Edits to a nanobody against 5-formyltetrahydrofolate cyclo-ligase

Target, the enzyme from an unclassified Leucobacter: MSDLMAAEKALIRARIRNARSEMSEQSRLHAREGFTTQLVALVESLGASRLSCFVPTATEPDVSGFLEWAKAAELDMLFPASRDDGYLDWISPSGSGHRSGKFGIREPLGELLPPGAVEHVDLMLVPAAAADLSGNRLGWGRGYFDRTLEALTHRPPVYAVIFDTEVFDAVPVEPHDAPVQGIVTPKRTLTFSA

Starting nanobody: EVQLVESGGGLVQPGGSLRLSCAASGRTFSTYDMGWYRQAPGKGRELVAGILNTGRYTGYADSVKGRFTISRDNAKNTLYLQMNSLRPEDTAVYYCAFLKFRTRGTRSAFVKYWGQGTLVTVSS

The site comprised a target helix bearing L11, A14, R15 and N18, and a target loop bearing F168 and D169. Numbering is sequential along each chain, not by an antibody scheme, and residues belong to the nanobody unless assigned to the target. All structures and changes in binding were computed, not measured.

Mutant 1. The main point about R56Y/F101Y was that it weakened the predicted interaction. In the parent sequence, R56 (CDR2) hydrogen-bonded to target S21, and F101 (CDR3) lay against target L11, I12 and R15. The mutant gave no reliable pose, and neither edit could be singled out.

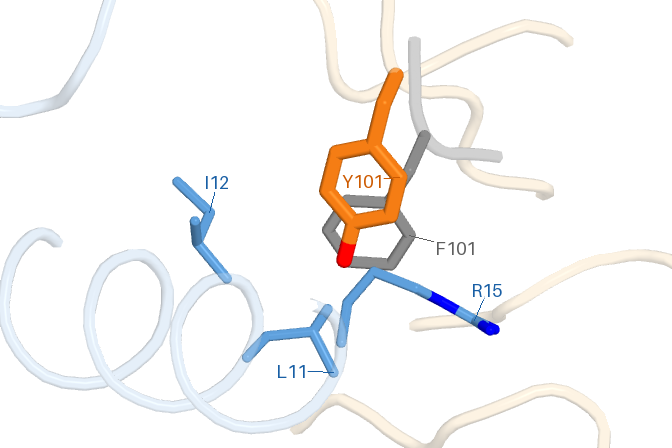
F101Y near target L11, I12 and R15, with the old side chain gray, the new one orange and target residues blue. Only one of the repeated predictions is pictured each time, with dashes for its possible hydrogen bonds; the text follows the consensus of the predictions, so the two can differ.

Mutant 2. With D33A/L52D present, the modelled hold on the target loosened. D33 (CDR1) had formed a salt bridge with target R15, while L52 (CDR2) rested on target A14, R15 and N18. Losing the charge pair or the nonpolar packing could explain this, but the mutant's position was uncertain.

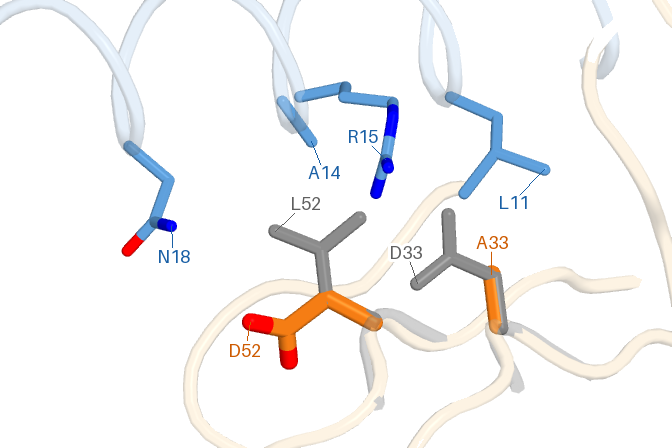
D33A/L52D overlaid on the earlier pose, with target A14, R15 and N18.

Mutant 3. Against the parent sequence, Y57D/F101Y was predicted to bind tighter, and was carried forward. In CDR2, Y57 had covered target A14, R17 and N18, whereas D57 kept only A14. Y101 packed against target L11 alone. N53 gained a hydrogen bond to target R15, and framework E46 no longer sat near the like-charged target D3, although hydrogen bonds to D3 were also lost. Which edit helped was unresolved.

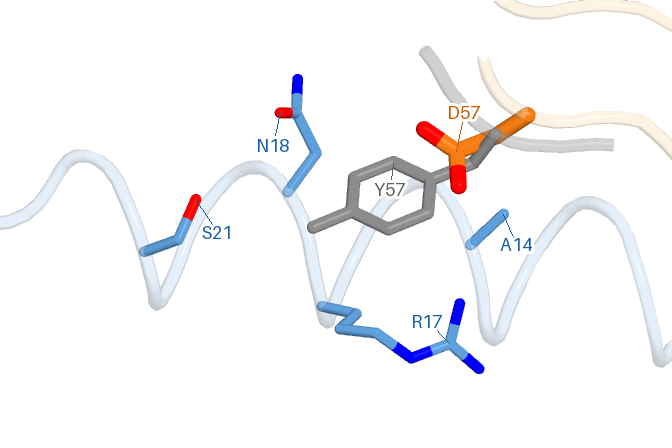
Y57D near target A14, R17, N18 and S21.

Mutant 4. G50S greatly weakened the predicted interaction. G50 (CDR2) had only grazed target L11, and the serine mutant could not be placed with confidence. There was probably little room for a side chain here.

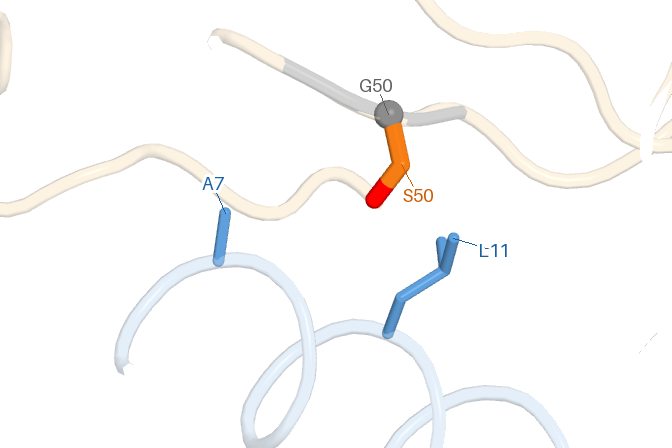
G50S overlaid on the earlier pose, with target A7 and L11.

Mutant 5. Once T103P was present, the computed hold tightened, and the edit was kept. T103 (CDR3) had by then only brushed target T165, V167 and F168. Proline packed against target F168, as Y101 now did too. Its rigid, nonpolar ring may have both steadied the loop and suited the aromatic surface.

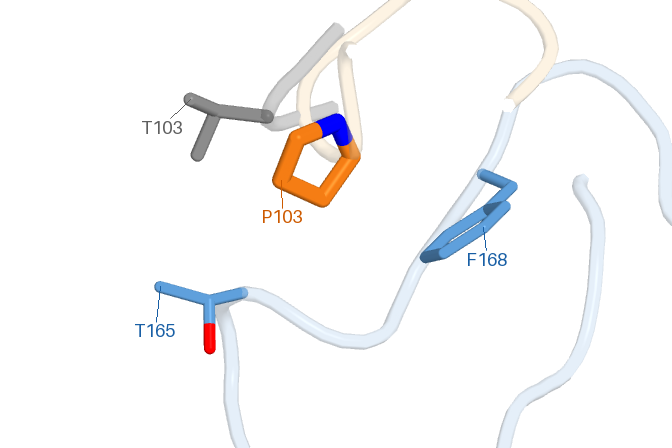
T103P near target T165 and F168.

Mutant 6. Compared with the parent sequence, G50D/P103D was expected to bind far more weakly, and no dependable pose emerged. It introduced acids beside target L11 and in place of the proline touching target F168. Either hydrophobic neighbour would plausibly accommodate a charge poorly.

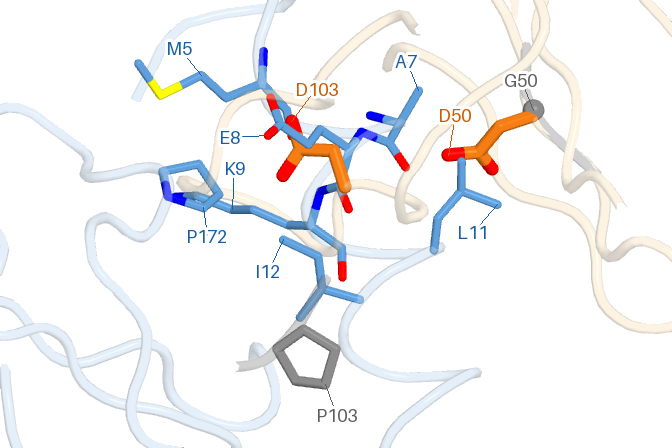
G50D/P103D overlaid on the earlier pose, with target residues including E8, L11, I12 and P172.

Mutant 7. The effect of D33N/P103L was a much weaker predicted interaction. Asparagine lacked the charge that had paired D33 with target R15, and leucine replaced the constrained ring against target F168. With no trustworthy pose, either change could have been responsible.

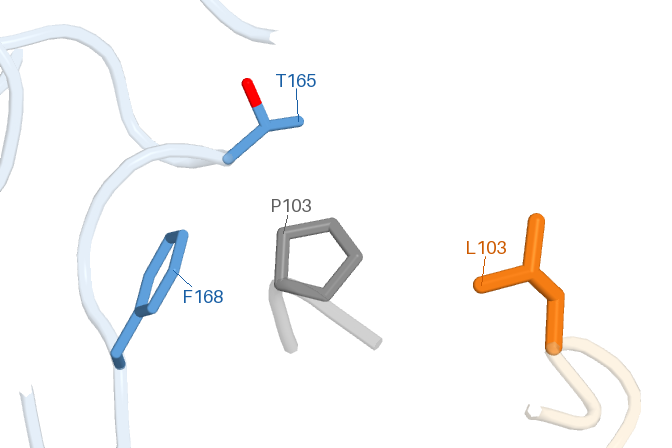
P103L overlaid on the earlier pose, with target T165 and F168.

Mutant 8. With D33E/T58D/R104E/R107K in place, the modelled hold loosened sharply, leaving the pose undetermined. The acid paired with target R15 was lengthened. The other positions had made only glancing contacts: T58 (CDR2) with target A10 and L11, R104 (CDR3) with target T165 and V167, and R107 (CDR3) with target D169. The new acids may have been ill suited to their partly nonpolar surroundings.

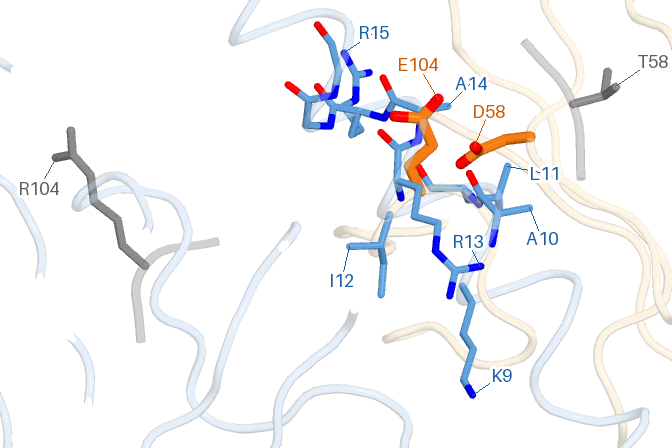
T58D/R104E overlaid on the earlier pose, with target residues including A10, L11, A14 and R15.

Mutant 9. Set against the parent sequence, I51V/A109P bound tighter in the prediction and replaced it. Position 51 (CDR2) still only skimmed target L11, while P109 (CDR3) added target I12 to alanine's contact with target E8. The pose shifted: L52 gained packing with target N18 and R102 hydrogen-bonded to the backbone of target T165, but P103 lost target F168 and D57 lost a hydrogen bond to target N18. Proline's extra packing may have helped, though it was not tested alone.

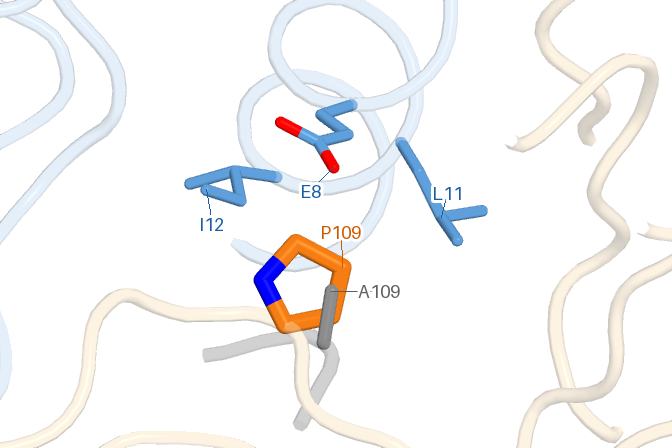
A109P near target E8, L11 and I12.

Mutant 10. L52S markedly weakened the predicted interaction, and no credible pose was found. Leucine had spanned target A14, R15 and N18. In this parent sequence, the pose apparently relied on packing that a small polar side chain could not supply.

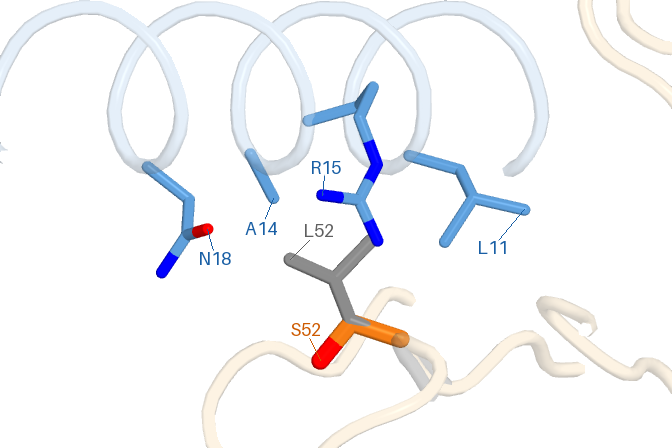
L52S overlaid on the earlier pose, with target A14, R15 and N18.

Mutant 11. When D57E/Y101D was present, the computed hold became far looser. D57 had been marginally in touch with target A14 and N18, whereas Y101 had packed against target I12 and R15. Exchanging that ring for a short acid seemed the likelier cause, but the mutant had no settled pose to examine.

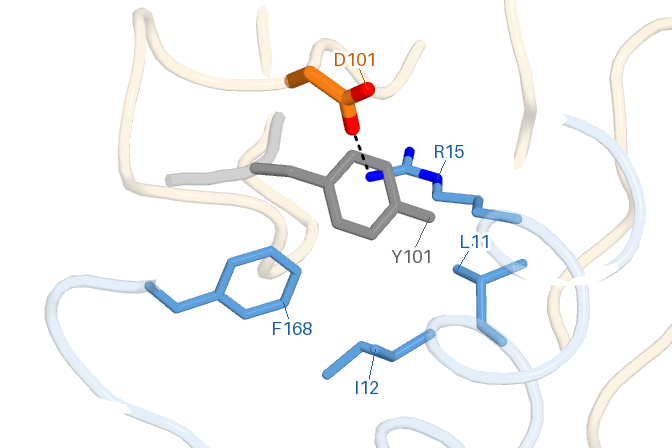
Y101D near target L11, I12, R15 and F168.

Mutant 12. Relative to the parent sequence, L52S/T58F/K100P/R104L was predicted to bind tighter, and all four edits were retained. R104 had scarcely reached target D169; in a shifted pose, L104 packed against target L133 and V167 and formed a backbone hydrogen bond with V167, a setting suited to leucine. F58 lightly touched target A10, L11 and A14, where T58 had lacked steady contact, and position 100 (CDR3) still made none. S52 kept only target R15, against which D33 and D57 now also packed. Y101 traded target R15 for E8, and R102 left target T165. The accompanying edits evidently offset the cost of L52S seen in mutant 10.

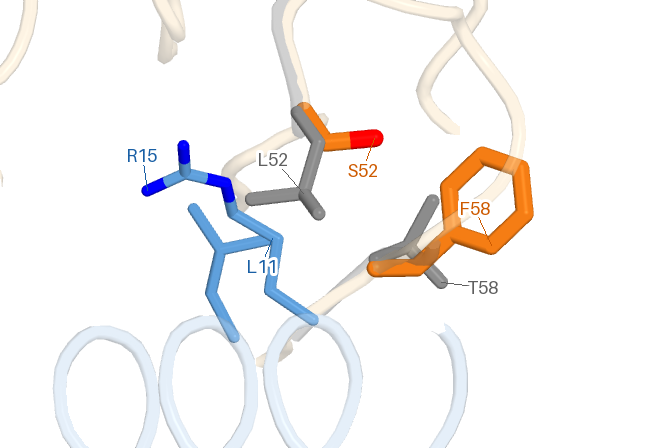
L52S/T58F near target L11 and R15, with the old nanobody overlaid on the new pose.

Mutant 13. T31S left the predicted interaction essentially unchanged and was not adopted. Neither residue at this CDR1 position contacted the target consistently. Framework D62 lost its like-charge approach to target D3, without evident benefit.

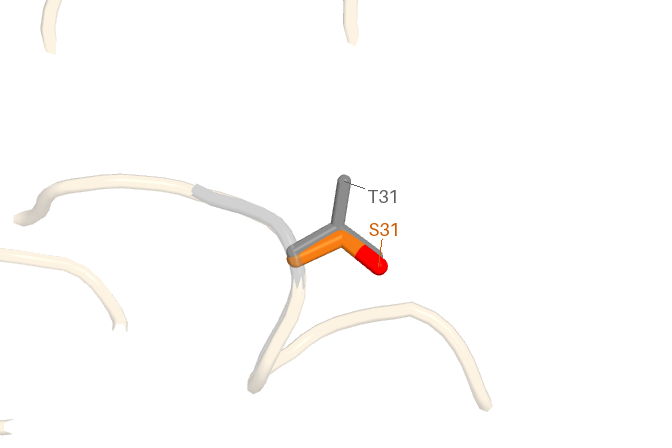
T31S, with no target residue close enough to be drawn.

Mutant 14. With L99I/Y101K present, the modelled hold loosened greatly. Position 99 (CDR3) grazed target L11 before and after. Y101 had bridged helix and loop through target E8, I12, A170, V171 and P172, whereas lysine found no stable partner, suggesting that this largely nonpolar patch favored a ring. The pose shifted toward framework contacts with target D3, while D33 and S52 lost packing against target R15 and R102 lost a backbone hydrogen bond to target D169.

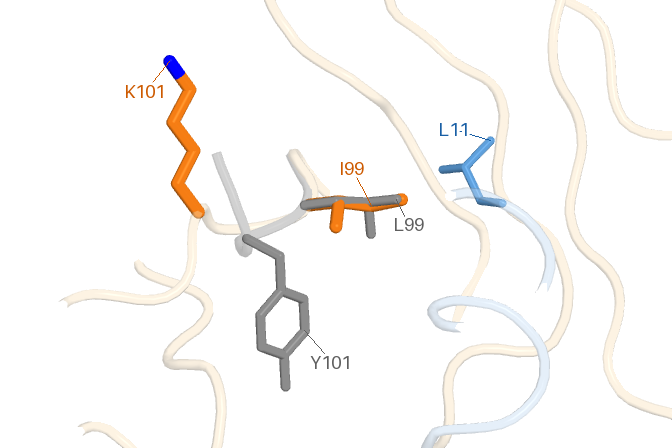
L99I/Y101K near target L11, with the old nanobody overlaid on the new pose.

Mutant 15. T31S/T54S and the parent sequence were expected to bind about equally, so the parent was kept. Like position 31, position 54 (CDR2) made no lasting target contact with either side chain, which probably explained why removing the methyl groups mattered little.

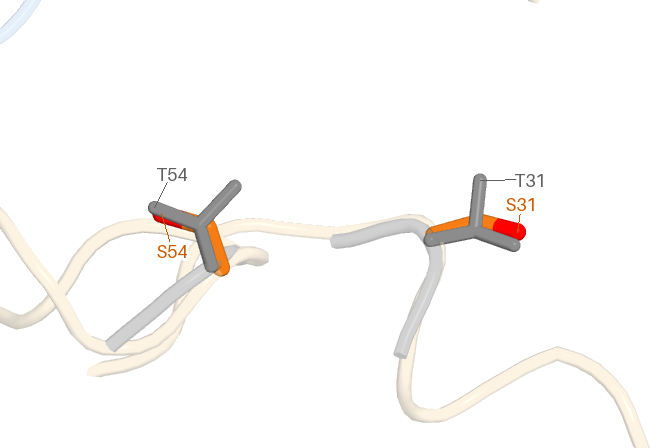
T31S/T54S, with no target residue close enough to be drawn.

Mutant 16. D33Y/F58L/G59L/Y101P severely weakened the predicted interaction and left no convincing pose. It removed both the acid paired with target R15 and the tyrosine bridging helix and loop. It also changed two CDR2 residues in light contact with target A10 and L11. The contributions could not be separated.

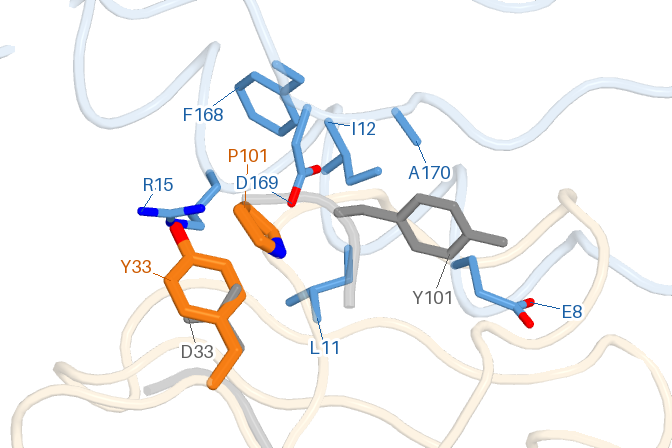
D33Y/Y101P overlaid on the earlier pose, with target residues including E8, L11, I12 and R15.

Mutant 17. Given G50V, the computed hold was far looser, and the pose was unreliable. Glycine had again just touched target L11. Since nonpolar valine fared as poorly as serine had, size or backbone geometry probably mattered more than polarity.

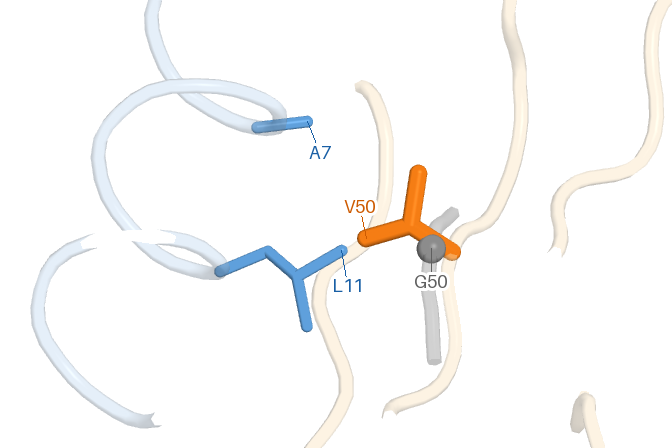
G50V near target A7 and L11.

Mutant 18. Beside the parent sequence, D57Y/L104R was predicted to bind more weakly, and was discarded. Y57 kept target A14 and R15 and added packing and a hydrogen bond with target N18. R104 kept leucine's contacts and added target F168 and a salt bridge with target D169. However, D33 and S52 lost packing against target R15, and R102 lost a hydrogen bond to target D169. These losses may have outweighed the gains, but the contacts did not clearly explain the result.

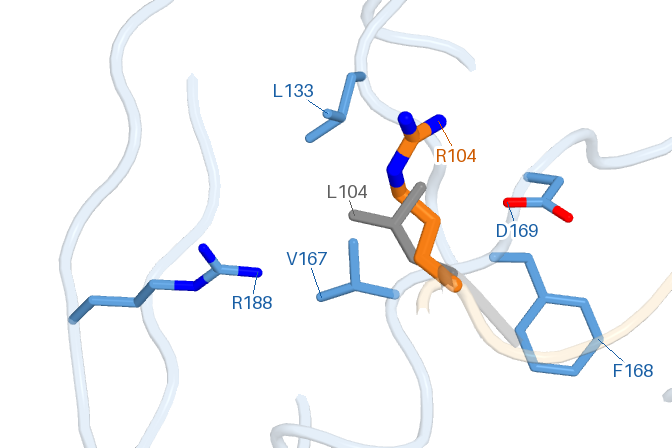
L104R near target L133, V167, F168, D169 and R188.

The best design was mutant 12, which carried I51V/L52S/Y57D/T58F/K100P/F101Y/T103P/R104L/A109P. It had a confidently modelled interface and was predicted to bind far better than the starting nanobody.

Final sequence: EVQLVESGGGLVQPGGSLRLSCAASGRTFSTYDMGWYRQAPGKGRELVAGVSNTGRDFGYADSVKGRFTISRDNAKNTLYLQMNSLRPEDTAVYYCAFLPYRPLGTRSPFVKYWGQGTLVTVSS

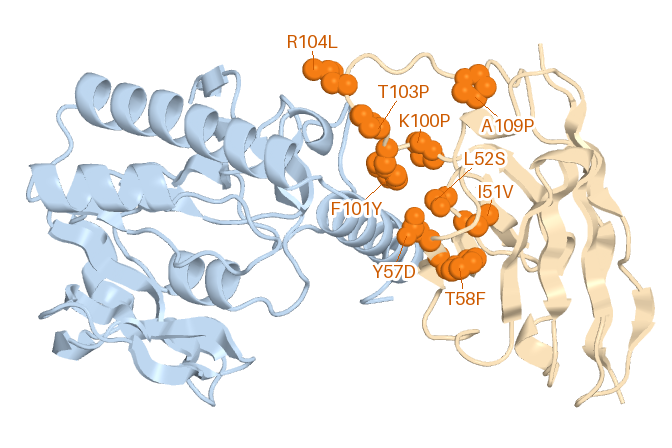
The final complex, with the target pale blue, the nanobody pale orange and side chains differing from the start as orange spheres.

Overall, the predictions favored a binder that engaged both the helix and the loop of the target. On the helix, they favored aspartate at 33 paired with target R15, flanked by S52 and D57, with R56 forming a salt bridge to target E22 and framework L47 resting on target A7 and E8. An aromatic residue at 101 linked target E8 and I12 to target A170–P172. Along the loop, they favored proline at 103 against target F168, leucine at 104 against target L133 and V167, and backbone hydrogen bonds from positions 102 and 104 to target D169 and V167, respectively.

The predictions argued against any side chain at 50, beside target L11, and against shrinking L52 without accompanying edits. They also disfavored every mutant that replaced D33 or P103, or put a charge or proline at 101, although those edits always came with others. Serine at 31 or 54 made little difference, and adding contacts at individual residues did not guarantee tighter predicted binding.